Mutating a nanobody against a THAP-type domain-containing protein

The target was a THAP-type domain-containing protein from the aphid Macrosiphum euphorbiae, and the sequence used may represent a single domain of it. The binder was a nanobody (VHH) of 113 residues. Both chains are numbered sequentially, without an antibody numbering scheme.

Target sequence: MPSNNCAVIGCDTKYTDKHIIRHRFPKDEETCGVWVQKSGNNNLLNKSPLQIFNYYIICEKHFDASCSTPGFKKLIRGSIPTLNLPGYSSGYSLAKKKKSN

Starting nanobody: DVQLVESGGGLVQPGGSLRLSCAASESISRFYLMAWYRQGPGEQRELVAVIFLDGNTVYADSVKGRFTISRDNAKNMVYLLMSNLRPEDTAVYYCNRWSQNPWGQGTQVTVSS

Predicted starting complex, target first:
């Protein structure tokens, strides 16, 4: 049973938010690895793809709208998170800045 | 199963350097990430360094600035260059593709005066 907590570091979505769509990590090792890298979440680096699929999610705010099929509320195969991520993809200097909370 | 053979460990004085090697039985280009882990006596295995297919790296805070992970996909090798070694770096070092079985036998690094 996956956690309702979003795996993306710095995400302010609370596990009690009932209006947020949450996506499981894909089982595929390559795509799962991309999600882990984008999340900035070092706790995931020690876990297997199966453990991550079983217990972790990334919430919808981190995916561009084009990643979802309108009628199914599911991600298109191969989608990766690109929005509201820690500064890893924009350079490491953003990741060094301390954030409130 | 991917087989992994770690080598390059040994006894070294504080401040010294070692280069660890990890030879894989299959193409490591299949694996989105490769990593080094270490385990001291009576301790849990801990992540030391990660390298992704795109060349980006992540390091444990305790080794940042002193250790460098690299991968050579053409040679199926992963390396860990360790500099400015400290006694607390003493451990058996393992490489793996994502903390999954099977593990290799590891290579012992001992940092002692």
């Amino acid at each position: 049973m996956p956690s309702n907590n979003c795996a993306v570091i710095g995400c302010d979505t609370k596990y009690t938010d009932k209006h947020i769509i949450r996506h499981r990590f894909p089982k595929d090792e390559e795509t799962c690895g991309v999600w882990v890298q984008k999340s900035g979440n070092n706790n995931l680096l020690n876990k297997s793809p199966l453990q991550i699929f079983n217990y972790y999610i990334i919430c919808e705010k981190h995916f561009d709208a084009s990643c979802s099929t309108p009628g199914f509320k599911k991600l298109i195969r191969g989608s990766i998170p690109t929005l509201n991520l820690p500064g890893y993809s924009s350079g490491y200097s953003l990741a060094k800045k301390k954030k409130s909370n | 199963d991917v087989q992994l053979v770690e080598s390059g460990g040994g006894l070294v004085q504080p401040g010294g350097s070692l280069r660890l090697s990890c030879a894989a039985s299959e193409s490591i280009s299949r694996f989105y990430l490769m990593a080094w882990y270490r385990q001291g006596p009576g301790e849990q295995r801990e992540l030391v360094a990660v390298i992704f297919l795109d060349g980006n790296t992540v390091y444990a805070d305790s080794v940042k600035g002193r250790f460098t992970i690299s991968r050579d996909n053409a040679k199926n090798m992963v390396y860990l260059l360790m500099s400015n070694l400290r006694p607390e770096d003493t451990a058996v070092y393992y490489c793996n593709r994502w903390s999954q079985n099977p593990w290799g036998q590891g290579t012992q690094v001992t940092v002692s005066s």

The site on the target comprised a helical stretch from Glu29 to Gln37 and a neighbouring segment of helix and loop from Asn42 to Ile52. In the starting design, Tyr32 of the nanobody's CDR1 lay against the first stretch, CDR2 and framework residue Leu47 gathered around target Leu45, and Trp98 of CDR3 spanned both parts. All structures and changes in binding described here came from computation, and none from experiment. Each step mutated the best design so far, called the reference, and was compared with it.

Step 1 combined F52E in CDR2 with W98F in CDR3 and gave a far poorer predicted binder. Nanobody Phe52 had rested on target Gln37 and Leu45, while Trp98 had covered Glu29, Cys32, Gly33, Val36, Pro49 and Ile52 and hydrogen-bonded to the Lys47 backbone. The variant could not be placed reliably on the target. A carboxylate beside a leucine is plausibly costly, and phenylalanine cannot make the indole's hydrogen bond, but the two effects were not separated. The starting design remained the reference.

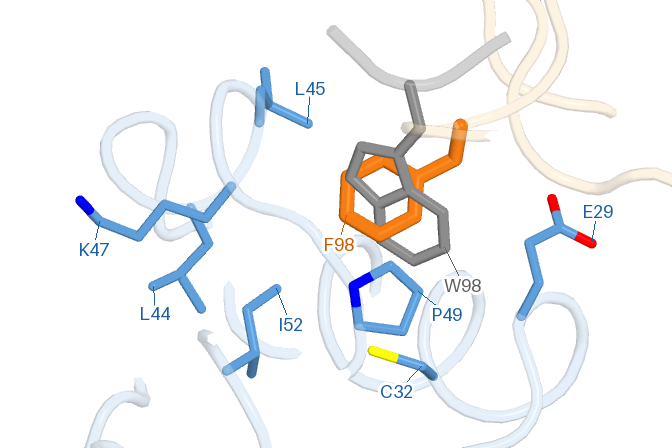
W98F is shown with target Glu29, Cys32, Leu45, Lys47, Pro49 and Ile52, with the old side chain in gray, the new one in orange and target residues in blue. The close-ups each come from a single predicted structure, whose polar contacts are dashed; the text goes by what most predictions agree on, which may be fewer bonds.

In step 2, L33I in CDR1 produced a better predicted binder. The nanobody's leucine had only grazed target Leu45. Isoleucine lightly touched both Leu45 and Gly33, and the nanobody shifted on the target. Branching closer to the backbone may have improved the fit, although such faint contacts explained little by themselves. L33I was carried forward.

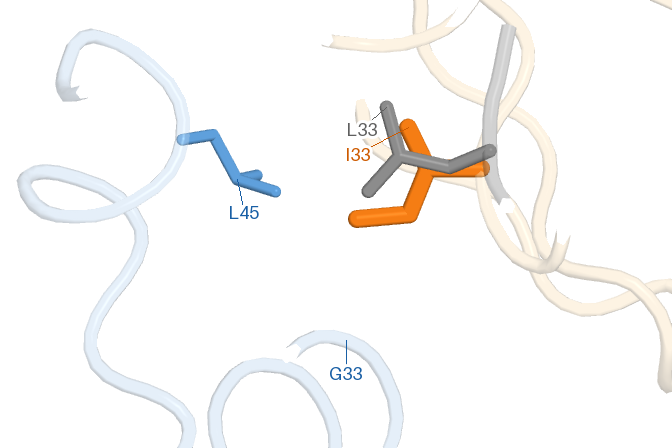
L33I is shown beside target Gly33 and Leu45.

Step 3 introduced Y32F in CDR1, and the variant was a comparable predicted binder. Nanobody Tyr32 had lain against target Glu30, Gly33, Val34 and Gln37, with a hydrogen bond to Gln37. Phenylalanine lost that bond but stayed against Gly33, Val34 and Gln37, and its backbone bonded to Glu30. Nanobody Trp98 also gained contact with target Leu45. The hydroxyl appeared dispensable, or its loss was offset, and the reference was unchanged.

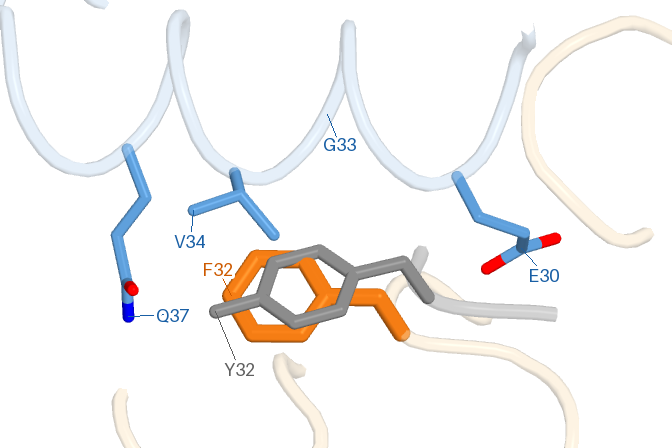
Y32F is shown with target Glu30, Gly33, Val34 and Gln37.

W98L, in step 4, made the nanobody a better predicted binder. The CDR3 tryptophan had contacted target Cys32, Gly33, Val36, Pro49 and Ile52 and hydrogen-bonded to the backbone of Leu45 and Lys47. Leucine reached only Leu45 and Pro49, but the complex rearranged around it. Nanobody Ile33 now met target Val36, and nanobody Tyr37 and Ser99 bonded to the backbone of target Leu45 and Asn46, respectively, while nanobody Val58 left target Asn42. Removing the bulky ring probably let neighbouring residues settle against the target. This variant became the reference.

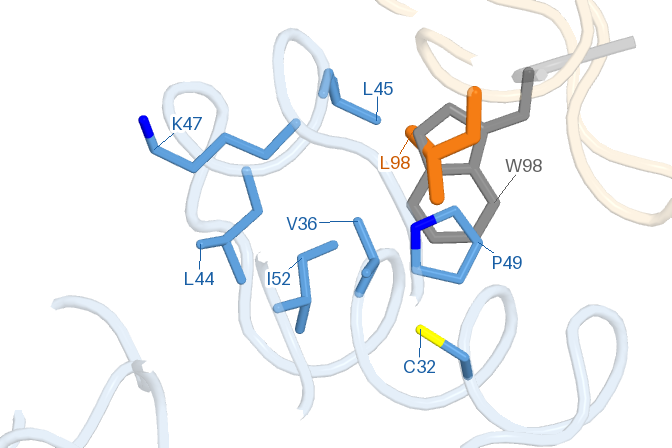
W98L is shown among target Cys32, Val36, Leu45, Lys47, Pro49 and Ile52.

Step 5 paired V50F in CDR2 with R97K in CDR3, and the result was a much poorer predicted binder. In the reference, nanobody Val50 touched target Leu45 and nanobody Arg97 formed a salt bridge with target Glu29. No dependable complex emerged for the variant. Phenylalanine may have crowded Leu45, or lysine may have lacked the reach and geometry of arginine despite its matching charge. Neither mutation was kept.

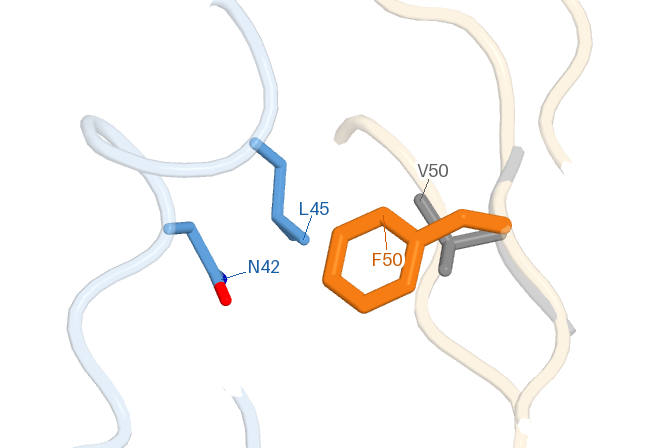
V50F is shown near target Asn42 and Leu45, with the variant laid onto the earlier design's pose.

For step 6, the CDR3 mutations L98Y and Q100R yielded a poorer predicted binder. Tyrosine kept the leucine's contact with target Pro49, gave up Leu45 and hydrogen-bonded to the backbone of Glu29 and Gly33. Nanobody Gln100 had bonded to target Glu29 and rested on Pro49, whereas arginine retained only Glu29, through a salt bridge. The binding position moved, and nanobody Ser99 lost contact with target Lys47. The new polar interactions apparently did not repay the lost packing, and the pair was discarded.

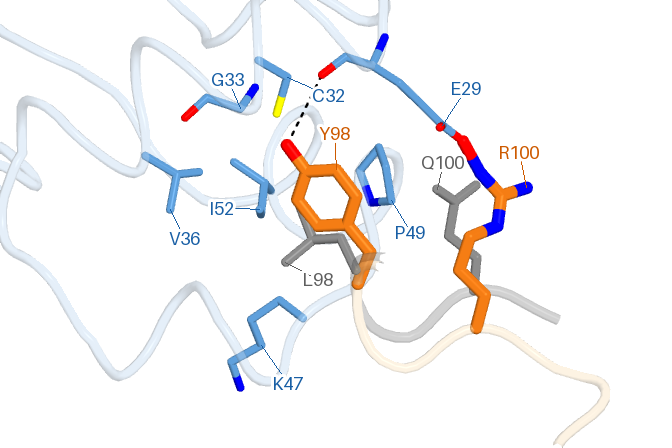
L98Y and Q100R are shown with target Glu29, Gly33, Val36, Lys47 and Pro49.

With V50T and F52R, both in CDR2, step 7 gave a far poorer predicted binder. Nanobody Val50 and Phe52 had both lain against target Leu45, and Phe52 also against Gln37. The variant's position on the target was uncertain, so no new contacts could be assigned. Introducing a hydroxyl and a charge together probably spoiled the nonpolar surface around Leu45. The reference stood.

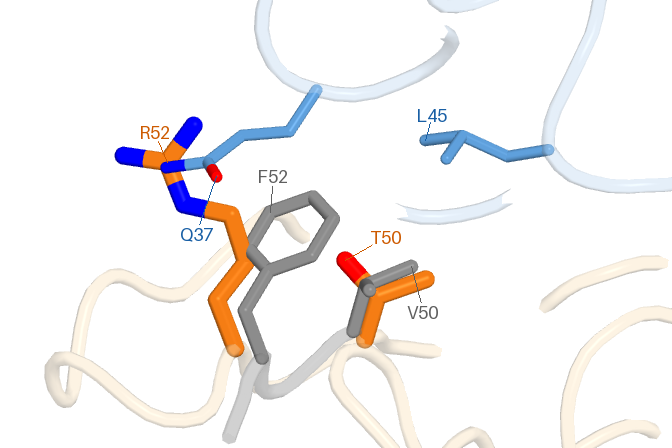
V50T and F52R are shown with target Gln37 and Leu45.

Step 8 tested R97P and L98R in CDR3, which together made a poorer predicted binder. Proline had no lasting contact with the target, so the salt bridge from nanobody position 97 to target Glu29 disappeared. Arg98 preserved the leucine's contacts with target Leu45 and Pro49 and added a hydrogen bond to the Lys47 backbone. The nanobody shifted, and its Ser99 came away from target Lys47. The missing salt bridge was a plausible cause, as were proline's backbone constraint and the charge at position 98. Both mutations were dropped.

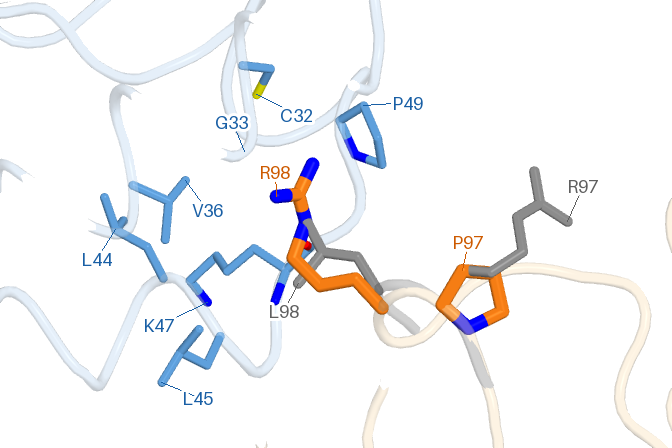
R97P and L98R are shown near target Val36, Leu45, Lys47 and Pro49, with the old binder laid onto the new pose.

Step 9 joined F52L in CDR2 to Q100E in CDR3. This was a far poorer predicted binder, for which no credible binding arrangement was found. Leucine kept nanobody position 52 nonpolar but removed the flat ring that had covered target Gln37 and Leu45. Nanobody Gln100 had touched target Pro49 and hydrogen-bonded to Glu29, which a second glutamate would be expected to repel. Either change could have been responsible, and neither was retained.

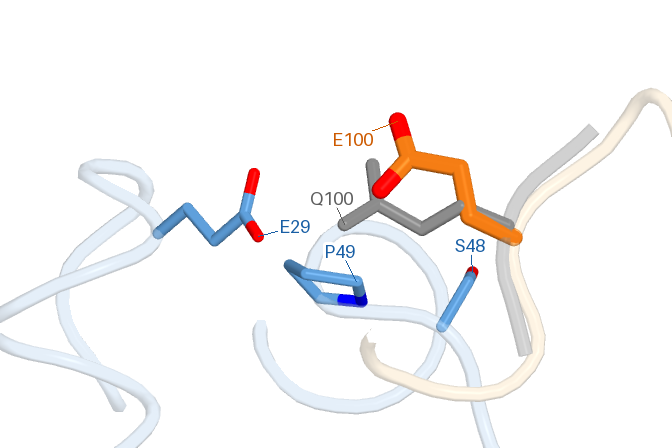
Q100E is shown with target Glu29, Ser48 and Pro49, with the variant laid onto the earlier design's pose.

Step 10 repeated Y32F, now alongside Leu98, and gave neither a better nor a poorer predicted binder. The phenylalanine stayed against target Gly33, Val34 and Gln37 but lost the tyrosine's contact with Glu30 and its hydrogen bond to Gln37. As in step 3, the ring seemed to matter more than the hydroxyl. The reference kept Tyr32.

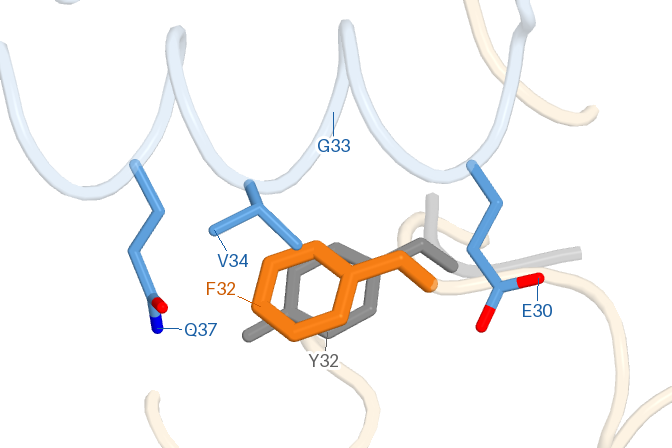
Y32F is shown against target Glu30, Gly33, Val34 and Gln37.

A single CDR2 mutation, D54N, was made in step 11 and resulted in a poorer predicted binder. Asparagine hydrogen-bonded to target Gln37 just as aspartate had, and nanobody Asp61 gained a bond to target Ser93. These contacts did not account for the decline. Asp54 was retained.

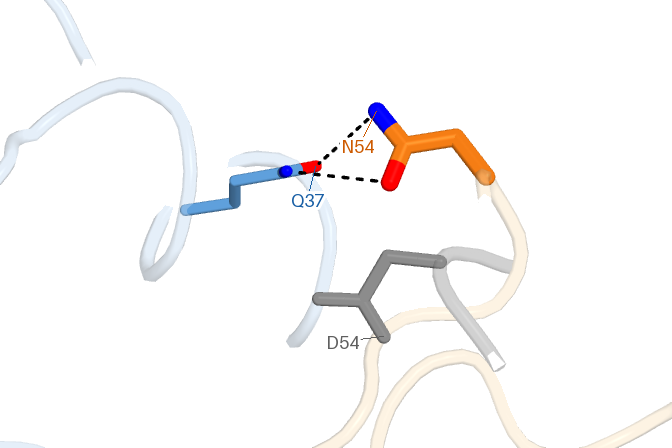
D54N is shown next to target Gln37.

In step 12, Y32H in CDR1 and L98M in CDR3 together gave a better predicted binder. Histidine no longer touched target Glu30, but it kept the tyrosine's contacts with Gly33, Val34 and Gln37, including the hydrogen bond to Gln37. Methionine held on to target Pro49 and exchanged Leu45 for Gly33. The nanobody moved again, losing the bonds from its Tyr37 and Ser99 to the target backbone and the contact of Ser99 with target Lys47. A smaller ring and a flexible nonpolar chain may have fitted the helix more closely around Gly33, which has no side chain. Neither mutation could be credited alone, and both entered the reference.

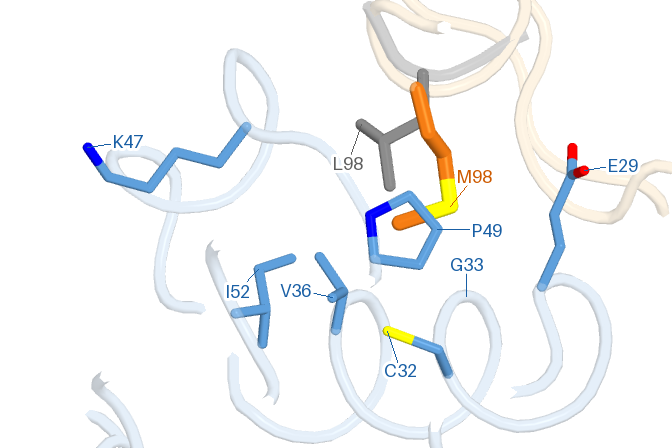
L98M is shown with target Glu29, Gly33, Val36, Pro49 and Ile52, with the old binder laid onto the new pose.

Step 13 combined F52R in CDR2 with R97Y in CDR3, and the outcome was a far poorer predicted binder. The mutations removed the nanobody's phenyl ring from target Gln37 and Leu45 and the arginine that had both lain along target Glu29 and formed a salt bridge with it. The variant had no well-defined placement. As in step 7, a charge beside Leu45 was a possible cause, and the reference was left as it was.

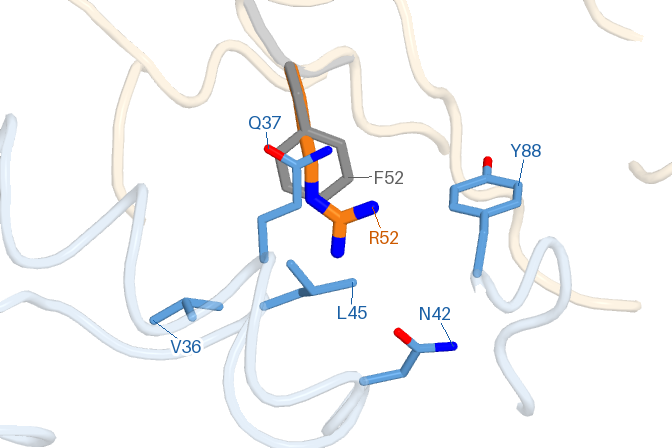
F52R is shown near target Val36, Gln37, Asn42, Leu45 and Tyr88, with the variant laid onto the earlier design's pose.

D54Y in CDR2, tested in step 14, left the nanobody a similar predicted binder. Tyrosine made no consistent target contact in place of the aspartate's hydrogen bond to Gln37. The pose shifted, and nanobody His32 no longer rested on target Gln37. The bond from position 54 thus appeared nonessential in this background, although the contacts did not reveal why tyrosine was tolerated when asparagine had not been. The mutation was not adopted.

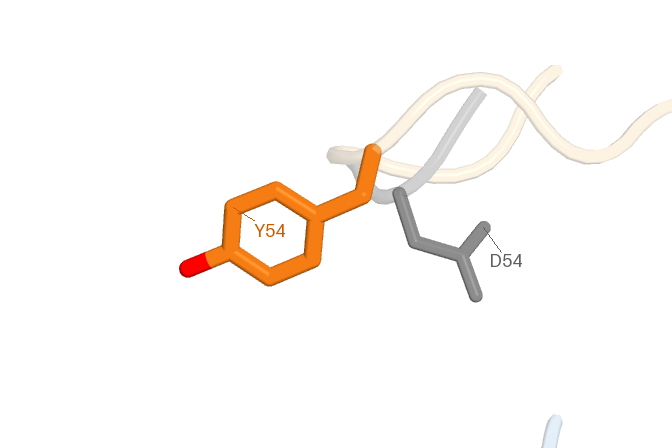
D54Y is shown with the old binder laid onto the new pose and no target residue close enough to be drawn.

Step 15 made Y59N in CDR2 and also gave an essentially equivalent predicted binder. Nanobody Tyr59 had no persistent contact with the target, while Asn59 formed a main-chain hydrogen bond with the backbone of target Tyr92. This bond lay outside the main site and brought no evident benefit, so the reference was unchanged.

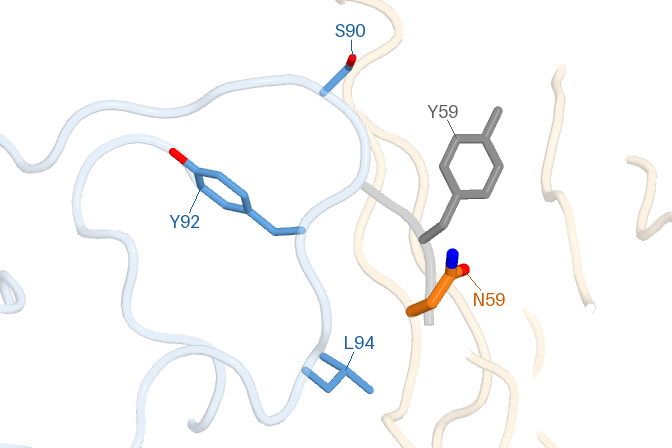
Y59N is shown with target Ser90, Tyr92 and Leu94.

In step 16, T57L in CDR2 and R97Y in CDR3 produced a poorer predicted binder. Nanobody Thr57 had not engaged the target, and leucine merely brushed target Ser89 and Ser90, while nanobody Val58 gained contact with target Tyr92. Tyr97 still lay against target Glu29 but could not form the arginine's salt bridge. That loss was the likelier cause, although it was not isolated, and the pair was rejected.

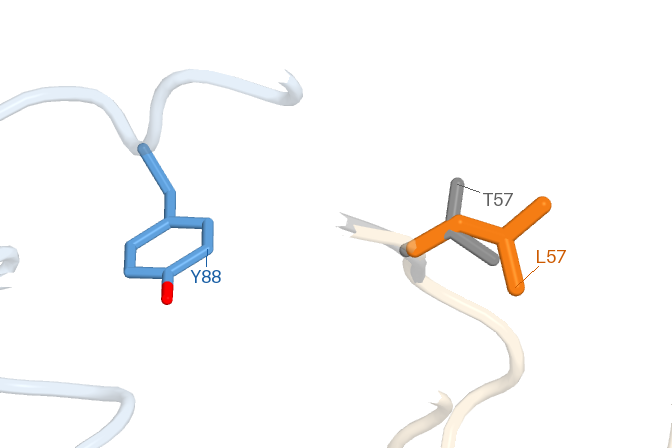
T57L is shown near target Tyr88.

The best design overall was the reference from step 12, which differed from the start by Y32H, L33I and W98M. It was a far better predicted binder than the starting nanobody, and its interface was modelled with confidence.

Final nanobody: DVQLVESGGGLVQPGGSLRLSCAASESISRFHIMAWYRQGPGEQRELVAVIFLDGNTVYADSVKGRFTISRDNAKNMVYLLMSNLRPEDTAVYYCNRMSQNPWGQGTQVTVSS

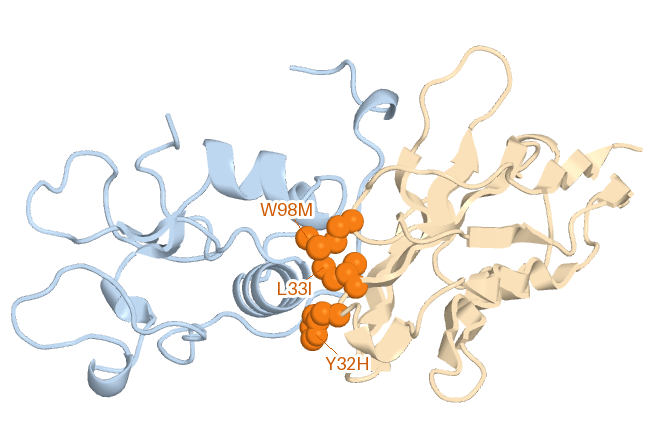
The whole final complex is shown with the target in pale blue, the binder in pale orange and the side chains that differ from the start as orange spheres.

The predictions favored a nonpolar surface around target Leu45, supplied by nanobody Leu47, Val50, Phe52 and Val58, with Phe52 also covering target Gln37. Along the target helix, they favored a ring at nanobody position 32 over Gly33, Val34 and Gln37, with its hydrogen bond apparently optional, and isoleucine at position 33 against Gly33 and Val36. Position 98 did best with a medium-sized nonpolar side chain, leucine or methionine, against target Pro49. Target Glu29 was served by packing from nanobody Phe31, a salt bridge from Arg97 and a hydrogen bond from Gln100.

The predictions disfavored tryptophan at nanobody position 98 relative to leucine, and asparagine at position 54 relative to aspartate. Every variant that replaced Val50, Phe52, Arg97 or Gln100 was a poorer predicted binder, most severely when position 50 or 52 was involved, although each carried two mutations. With that caveat, the changes to avoid were polar, charged or differently sized side chains facing target Leu45, and loss of the arginine or addition of an acid near target Glu29. Added contacts with the target segment from Ser89 to Ser93 brought no predicted gain.